The target is a helicase from Streptomycetaceae.

Target sequence: MRADRWTLTLAAAASREREGHLTVPRKHVEVVEHGGEAHEVKLGVARANARQRRATLAPERLDALTALGMRW

Starting minibinder sequence: NAMKGLSPKQKAGVLEAEKLKKGYLKEIKALLKKMPPSEARQDAAMRIFIKYVTAVLDQPPTPEGRRIAREMIKTVISVLNQ

Backbone model:
Amino acid sequence: MRADRWTLTLAAAASREREGHLTVPRKHVEVVEHGGEAHEVKLGVARANARQRRATLAPERLDALTALGMRW
Amino acid sequence: NAMKGLSPKQKAGVLEAEKLKKGYLKEIKALLKKMPPSEARQDAAMRIFIKYVTAVLDQPPTPEGRRIAREMIKTVISVLNQ
């Protein structure tokens, strides 16, 4: 089973760990390694899209991103 | 020594991060014993992960705290891939 339901949240956690924040340029790509493979996540685009459409996010996903330091 | 050169607040944060790591692994182990691979298990693992990793990352920044957070990320990704 793939982690695509949680891919943005995992990328955000990786960025928070490495950079201390989620303020990344729109073109920023985060590499998340799992299953022996590297997955490139367009975190900057995904963050911008999530902020624009936050009303469509499940409350659990919104809460997780907020806890990781997402500013809406 | 993981404590060398750290402030008192940073040292307390390292000790807390170590405690949080133990609790995290205990809860993940219990989850894996209780639930087979499933979307429900993935969601439960992510709830556990967010609870512990944010608590670690909310401590004063230290190399040990960051290392523990990286290990937590790797562990939850491994669970999601099972």

Every structure and binding outcome described here is computed, not measured in an experiment.

## Candidate 1: M46L

The starting design is the first reference. M46L changes a methionine in the binder's second helix that rests against target W6, T9 and L10. The mutation is predicted to destabilize the complex and is dropped. Leucine keeps only the W6 contact, which suggests that this shorter, branched side chain lacks the reach of methionine.

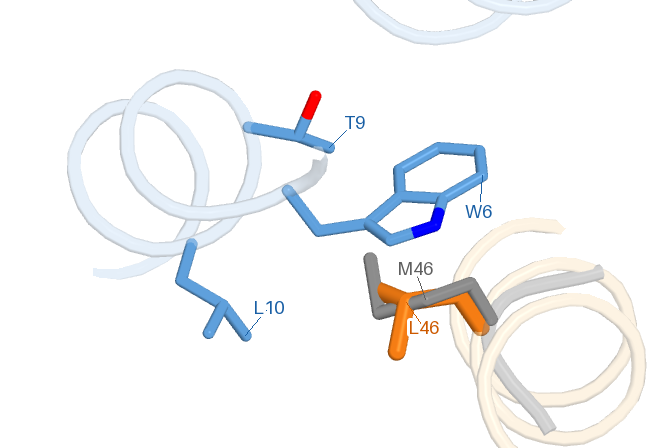
M46L beside target W6, T9 and L10, with the old side chain in gray, the new one in orange and target residues in blue. Dashes in these pictures mark polar contacts in a single prediction; the discussion ignores those that don't recur across predictions.

## Candidate 2: E39K

E39K reverses the charge of a helix 2 residue that only grazes target R5. The candidate ranks about level with the reference, which stays. Lysine merely brushes target M1 and R5, so the position probably contributes little with either charge.

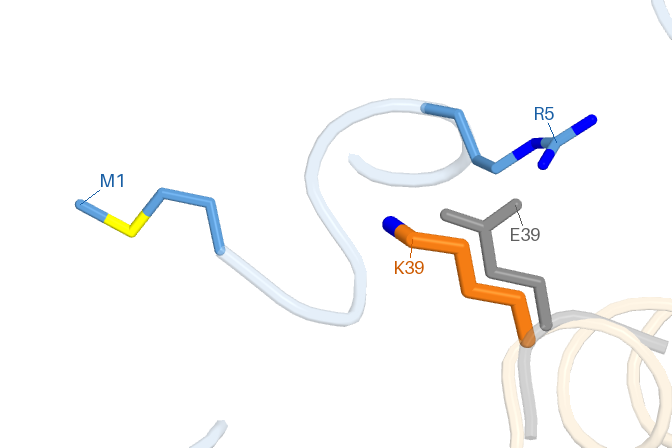
E39K shown with target M1 and R5.

## Candidate 3: E39L+M46R+F49G

These mutations all fall in helix 2, where E39 skims target R5, M46 covers W6, T9 and L10, and F49 leans on A13. The combination is predicted to be very harmful and is discarded. The binder can no longer be placed reliably on the target. Putting a charge into a largely nonpolar patch while removing an aromatic ring is a plausible cause, but the effects cannot be separated.

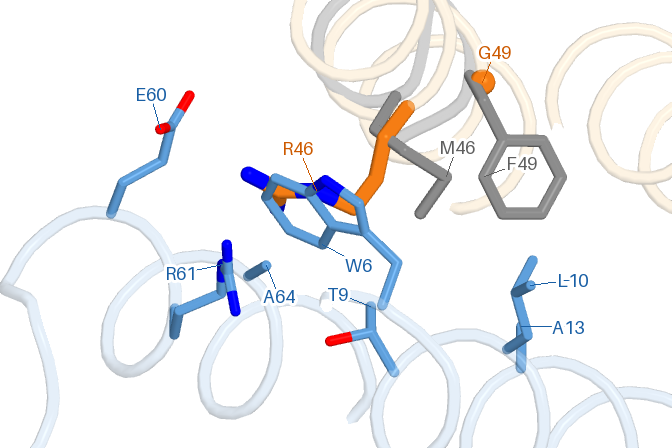
M46R and F49G laid onto the reference pose, near target W6, T9, L10 and A13.

## Candidate 4: S38Q+I50M+L80K

Binder I50, in helix 2, sits against target T9, A64 and L68. Loop residue S38 lightly touches target M1, and L80 in helix 3 skirts M1, A3, W6 and L10. Mutating all three ranks far lower, leaving the reference unchanged. No dependable bound arrangement emerges. I50 has the most contact to lose, making it a natural suspect, though either other mutation could contribute.

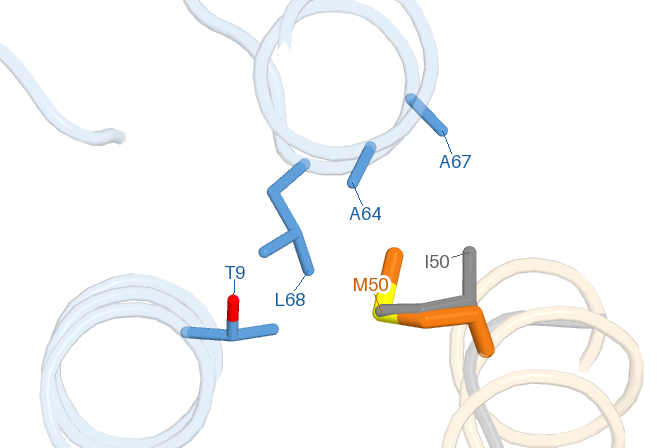
I50M among target T9, A64, A67 and L68.

## Candidate 5: R66K+V76A

In helix 3, R66 makes marginal contact with target E17 and R18, as V76 does with L10. R66K+V76A is predicted to stabilize the complex and becomes the reference.

K66 lies against target E17, forming a salt bridge to its side chain and a hydrogen bond to its backbone, while A76 stays peripheral. Salt bridges also appear from binder E39 to target R5 and from binder K74 to target E33, although the L57 backbone loses its hydrogen bond to target R16. Better charge pairing may explain the gain, but neither mutation is tested alone.

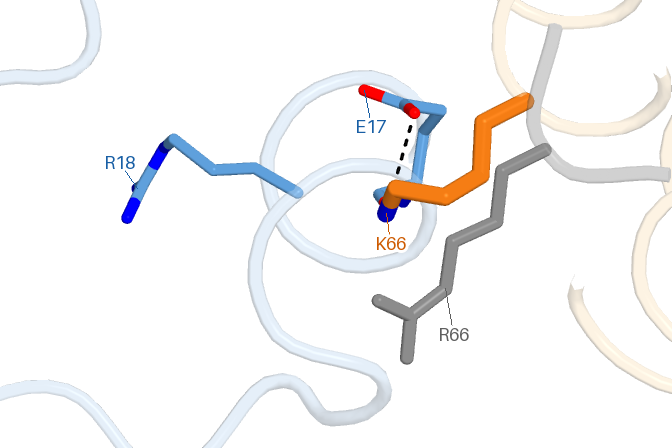
R66K next to target E17 and R18.

## Candidate 6: E39M+R47E+K74R

Each replaced residue forms a salt bridge with the target: E39 with R5 and R47 with E60 from helix 2, and K74 with E33 from helix 3. The set is predicted to be harmless but brings no gain, so it is not kept. M39 still rests on target R5, E47 has no lasting partner, and R74 hardly reaches target E33. These bridges appear dispensable, perhaps because water competes well for surface charges.

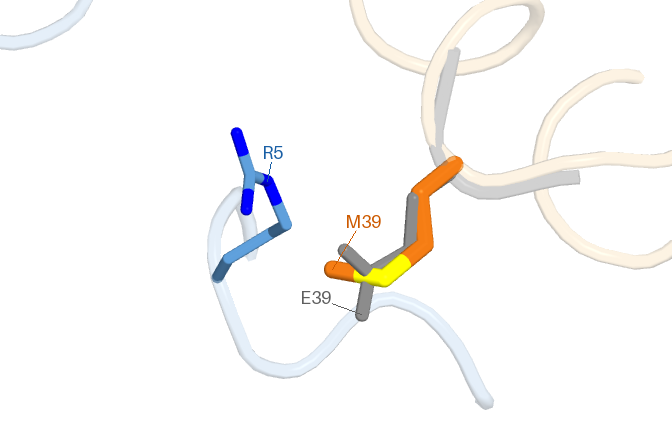
E39M alongside target R5.

## Candidate 7: D58F+I73L

D58 in helix 2 pairs with the charge of target R16, and I73 in helix 3 covers target A13 and A14. D58F+I73L is predicted to destabilize the complex severely and is set aside. F58 finds no stable contact, L73 retains only A14, and binder K66 and K74 lose their salt bridges. Removing the acidic partner of R16 is a likely cost, possibly compounded by the poorer fit of leucine.

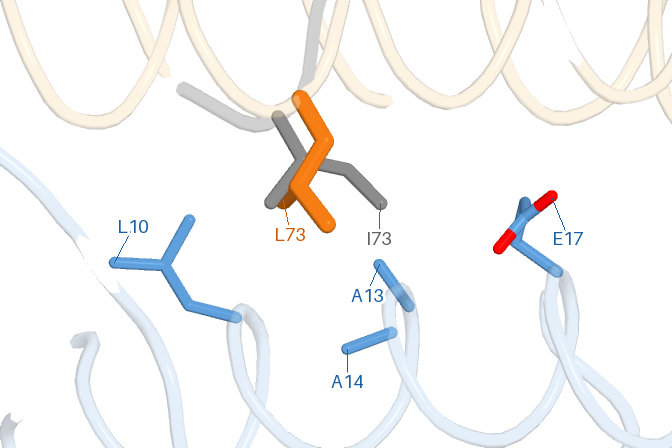
I73L facing target L10, A13, A14 and E17.

## Candidate 8: S78K

S78K lengthens a helix 3 residue that just brushes target H34. It ranks lower, and serine stays. The lysine makes no persistent contact, while binder K74 loses its bridge to target E33 and binder N81 its hydrogen bond to the backbone of target R2. Repulsion from K74, one helical turn away, could play a part.

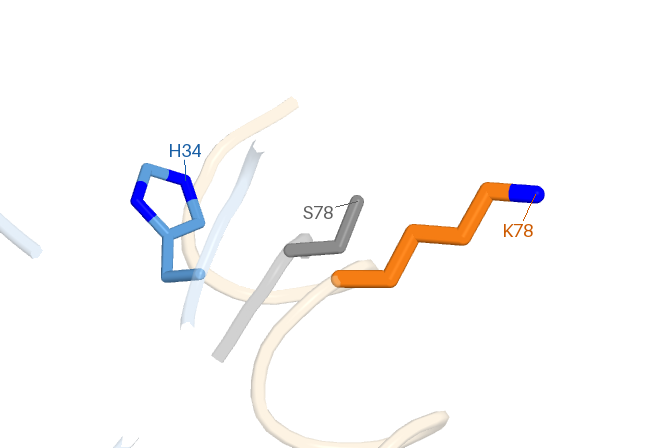
S78K close to target H34.

## Candidate 9: M46A+I50G+K74Y

This candidate trims M46, which spans target W6, T9 and L10, and I50, which meets A64 and L68. It also replaces K74, the partner of target E33. The predicted harm is large, and nothing is carried forward. With no trustworthy placement of the binder, new contacts cannot be read. The likeliest explanation is lost hydrophobic bulk, and glycine may also loosen helix 2.

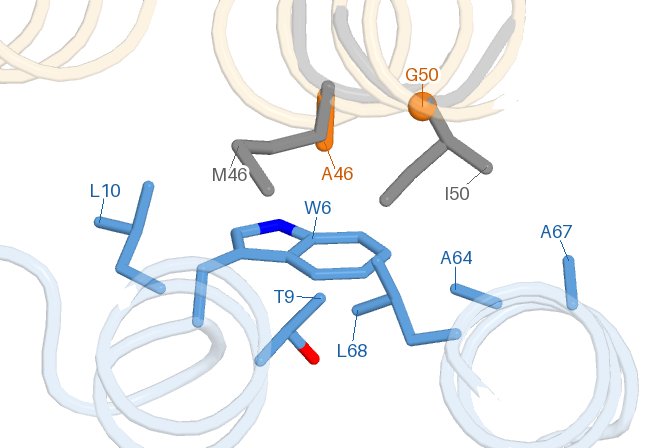
M46A and I50G laid onto the reference pose, with target W6, T9, L10, A64 and L68.

## Candidate 10: D43M+M46I

D43 in helix 2 forms a salt bridge with target R5 and a hydrogen bond with W6, despite lying near the like-charged E60. One turn along, M46 contacts target W6, T9 and L10. D43M+M46I ranks lower and is dropped.

M43 rests against target E60 but gives up the polar links. I46 holds only W6, just as leucine does in candidate 1, again suggesting that position 46 needs a long, unbranched nonpolar chain.

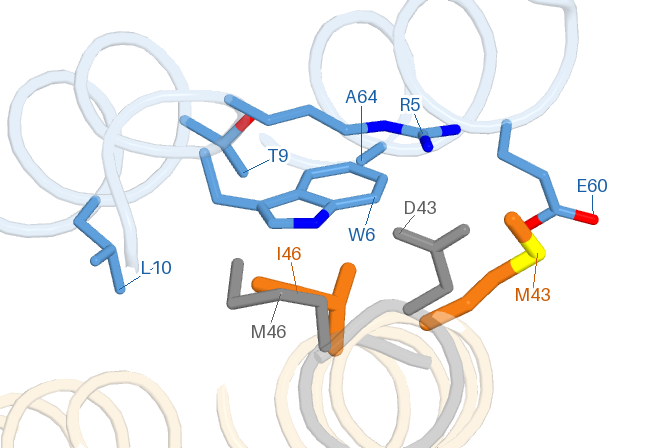
D43M and M46I with target R5, W6, T9, L10 and E60.

## Candidate 11: K66R+K74L

Both mutations replace helix 3 lysines, K66 engaging target E17 and K74 bridging to target E33. Together they are predicted to be harmful, so the reference holds. The new side chains only graze those glutamates, and binder R70 also loses its bridge to E17. Since candidate 6 gives up the E33 bridge without penalty, weaker pairing around E17 seems the more likely cause.

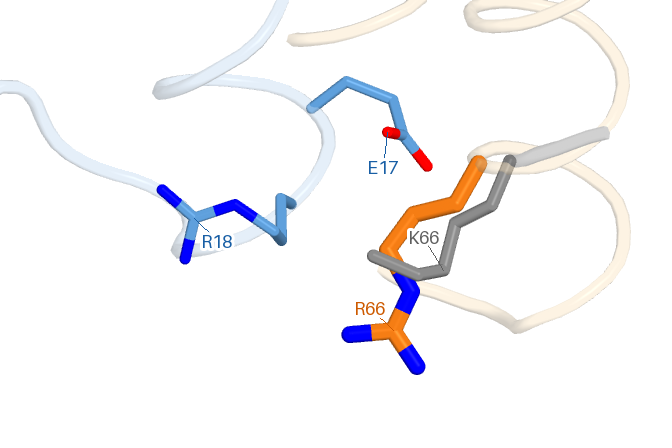
K66R beside target E17 and R18.

## Candidate 12: L57H

L57 in helix 2 nestles against target R16 and E17. On its own, L57H is predicted to destabilize the complex greatly, and leucine is retained. Histidine touches R16 but not E17, and neighboring binder D58 loses its bridge to R16. Contacts with target E33 and H34 also disappear. Leucine probably suits the nonpolar stems of R16 and E17 better than a rigid, polar ring does, since even charged residues offer hydrocarbon surface.

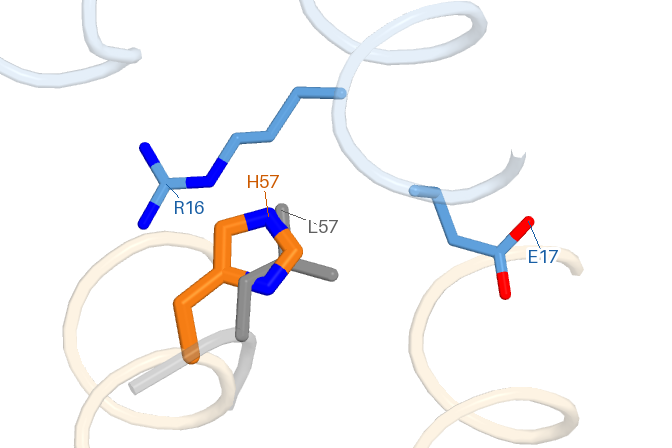
L57H against target R16 and E17.

## Candidate 13: E39K

E39K returns, now in a reference where E39 has a salt bridge with target R5. The ranking hardly moves, and glutamate stays. Lysine still lies along R5 despite the matching charges. As in candidates 2 and 6, the charge at position 39 seems to matter little.

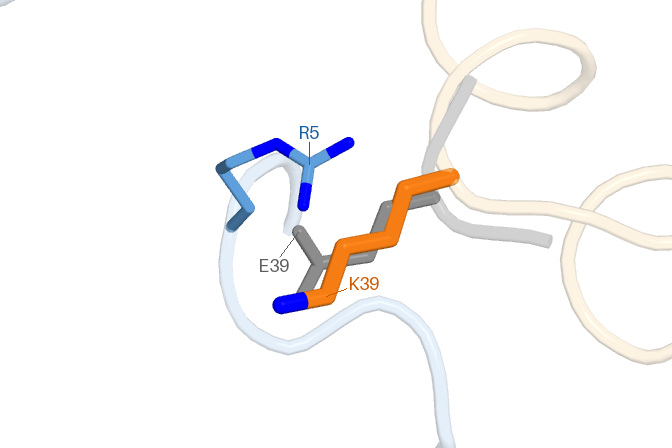
E39K next to target R5.

## Candidate 14: I50M+K66Y

Binder I50 fits against target A64 and L68, while K66 bonds to target E17. I50M+K66Y ranks far below the reference and is discarded. The modelled binding geometry is too uncertain to interpret. Both candidates carrying I50M end this way, hinting that compact, branched isoleucine fits best here, but both carry other mutations too.

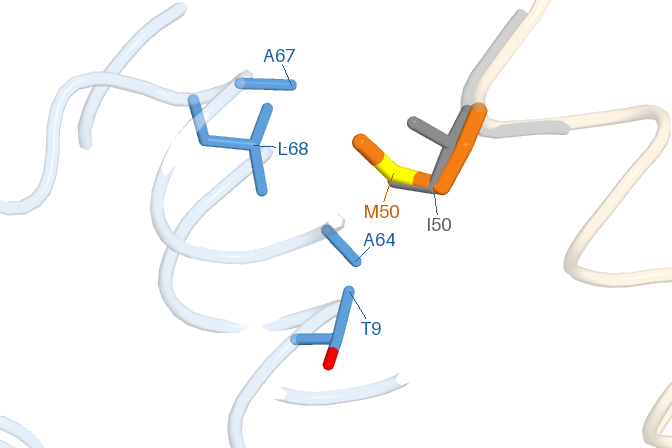
I50M shown with target T9, A64, A67 and L68.

## Candidate 15: D58W+K66N

This pair replaces the binder's salt-bridge partners for adjacent target residues, D58 for R16 and K66 for E17. It is predicted to be very harmful and is not adopted. Tryptophan settles on nothing, asparagine scarcely reaches E17, and the bridge from K74 to target E33 goes too. Together with candidate 7, this suggests that an aromatic ring cannot stand in for the acid at 58, although neither candidate isolates that change.

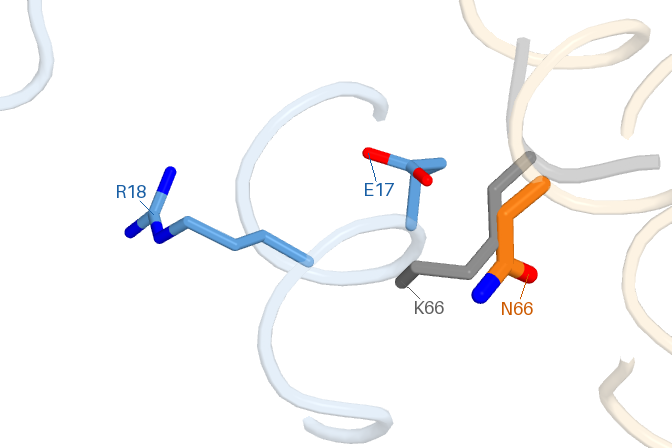
K66N near target E17 and R18.

## Candidate 16: I73R

I73R puts a charge at the helix 3 position that covers target A13 and A14. The mutation is predicted to be helpful, and this candidate becomes the reference.

Arginine keeps both alanine contacts and adds a salt bridge to target E17. Binder K66 trades its bonds with E17 for a hydrogen bond to the backbone of target R18. Binder Q42 gains contact with target M1 and binder N81 bonds to the backbone of target G35, while the K74 bridge is lost. Arginine probably works because its stem replaces the isoleucine surface while its tip reaches the acid.

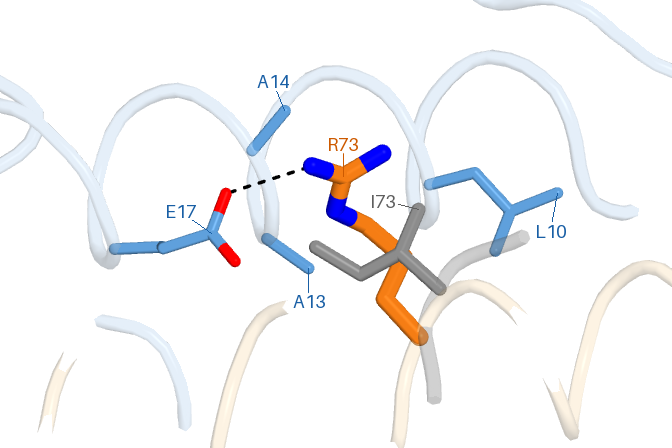
I73R facing target L10, A13, A14 and E17.

## Candidate 17: G65A+K66R+A76V

In helix 3, G65 and A76 have no regular target partners, and K66 bonds to the backbone of target R18. G65A is new, while K66R and A76V restore the starting residues. The combination ranks higher and takes over as the reference.

A65 has no steady contact either, R66 and V76 touch the target only lightly, and binder Q42 gains contact with target A3. These contacts do not clearly explain the gain. Alanine may steady the helix better than glycine, and R73 may make a lysine partner for E17 unnecessary, which would fit the different result of candidate 11.

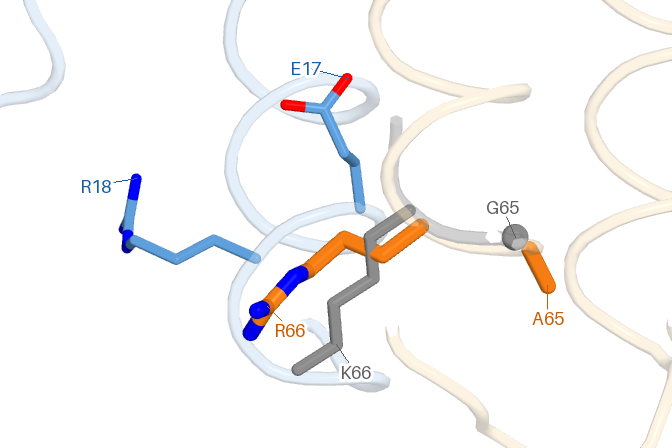
G65A and K66R with target E17 and R18.

## Candidate 18: D43R+Q82F

D43R reverses the charge that engages target R5 and W6, and Q82F changes the binder's last residue, which has no lasting target contact. A large destabilization is predicted, so the reference stands. R43 lies against target W6 and E60 without the former polar bonds, F82 remains unengaged, and binder Q42 loses its hold on target M1, R2 and A3. Placing a positive charge near target R5 is the probable problem, though Q82F cannot be excluded.

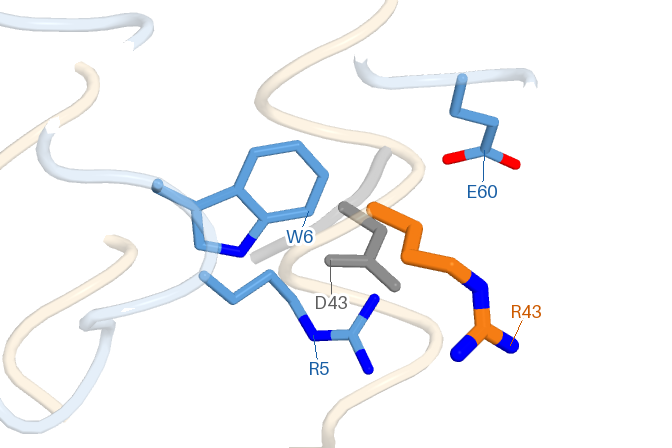
D43R among target R5, W6 and E60.

## Candidate 19: Q42A+R70L

Q42 in helix 2 touches target M1 and A3 and hydrogen-bonds to the R2 backbone. R70 in helix 3 lies against target E17, with a backbone hydrogen bond to it. Q42A+R70L ranks lower and is dropped. A42 contacts target R2 and L70 still meets E17, but neither hydrogen bond survives, and either loss could account for the decline.

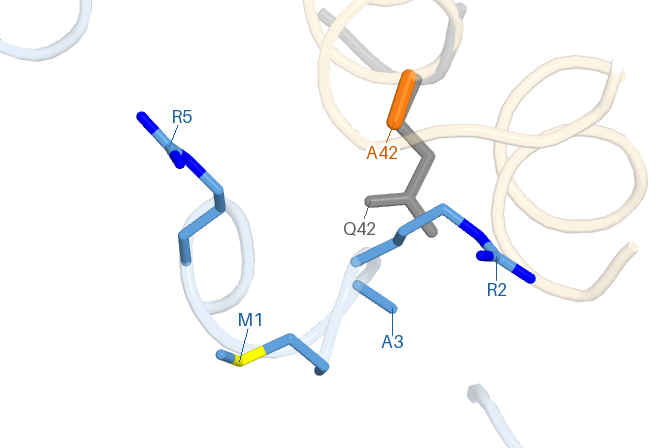
Q42A beside target M1, R2, A3 and R5.

## What this target wants from a binder

Candidate 17 is the best design overall and ranks far higher than the start, with a confidently predicted interface. Because the mutations of candidate 5 are later reversed, it differs from the start only by G65A+I73R.

Final sequence: NAMKGLSPKQKAGVLEAEKLKKGYLKEIKALLKKMPPSEARQDAAMRIFIKYVTAVLDQPPTPEARRIAREMRKTVISVLNQ

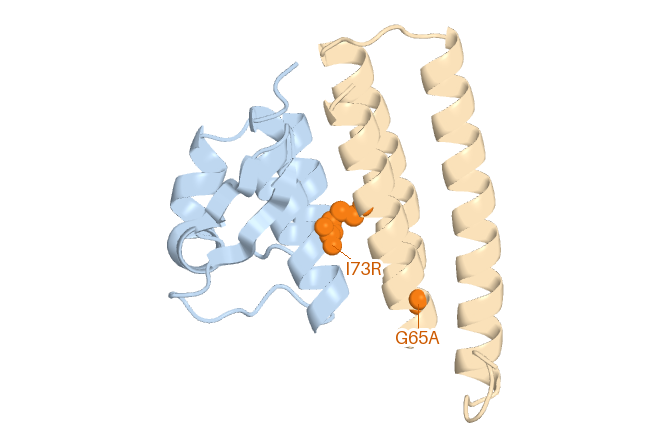
The final complex, with the target in pale blue, the binder in pale orange and side chains that differ from the start as orange spheres.

The predictions favor a nonpolar strip along binder helix 2. Methionine at 46 reaches across target W6, T9 and L10, and leucine at 57 lies against target R16 and E17. Single mutations support both choices. Between them, binder F49 meets target A13, while I50 and T54 cover target A64, A67 and L68, though their individual contributions are untested.

Around this strip, the favored design places acids at 43 and 58 opposite target R5 and R16, and glutamine at 42 against the target's first residues. On helix 3, arginine at 73 both covers target A13 and A14 and pairs with E17, which binder R70 also contacts. Alanine at 65 may help indirectly, while positions 39 and 47 appear tolerant.

The predictions disfavor branched replacements at 46, histidine at 57 and lysine at 78. With less certainty, because the mutations come in groups, they also argue against shrinking the nonpolar strip, methionine at 50, aromatic rings at 58 and positive charge at 43 or 46.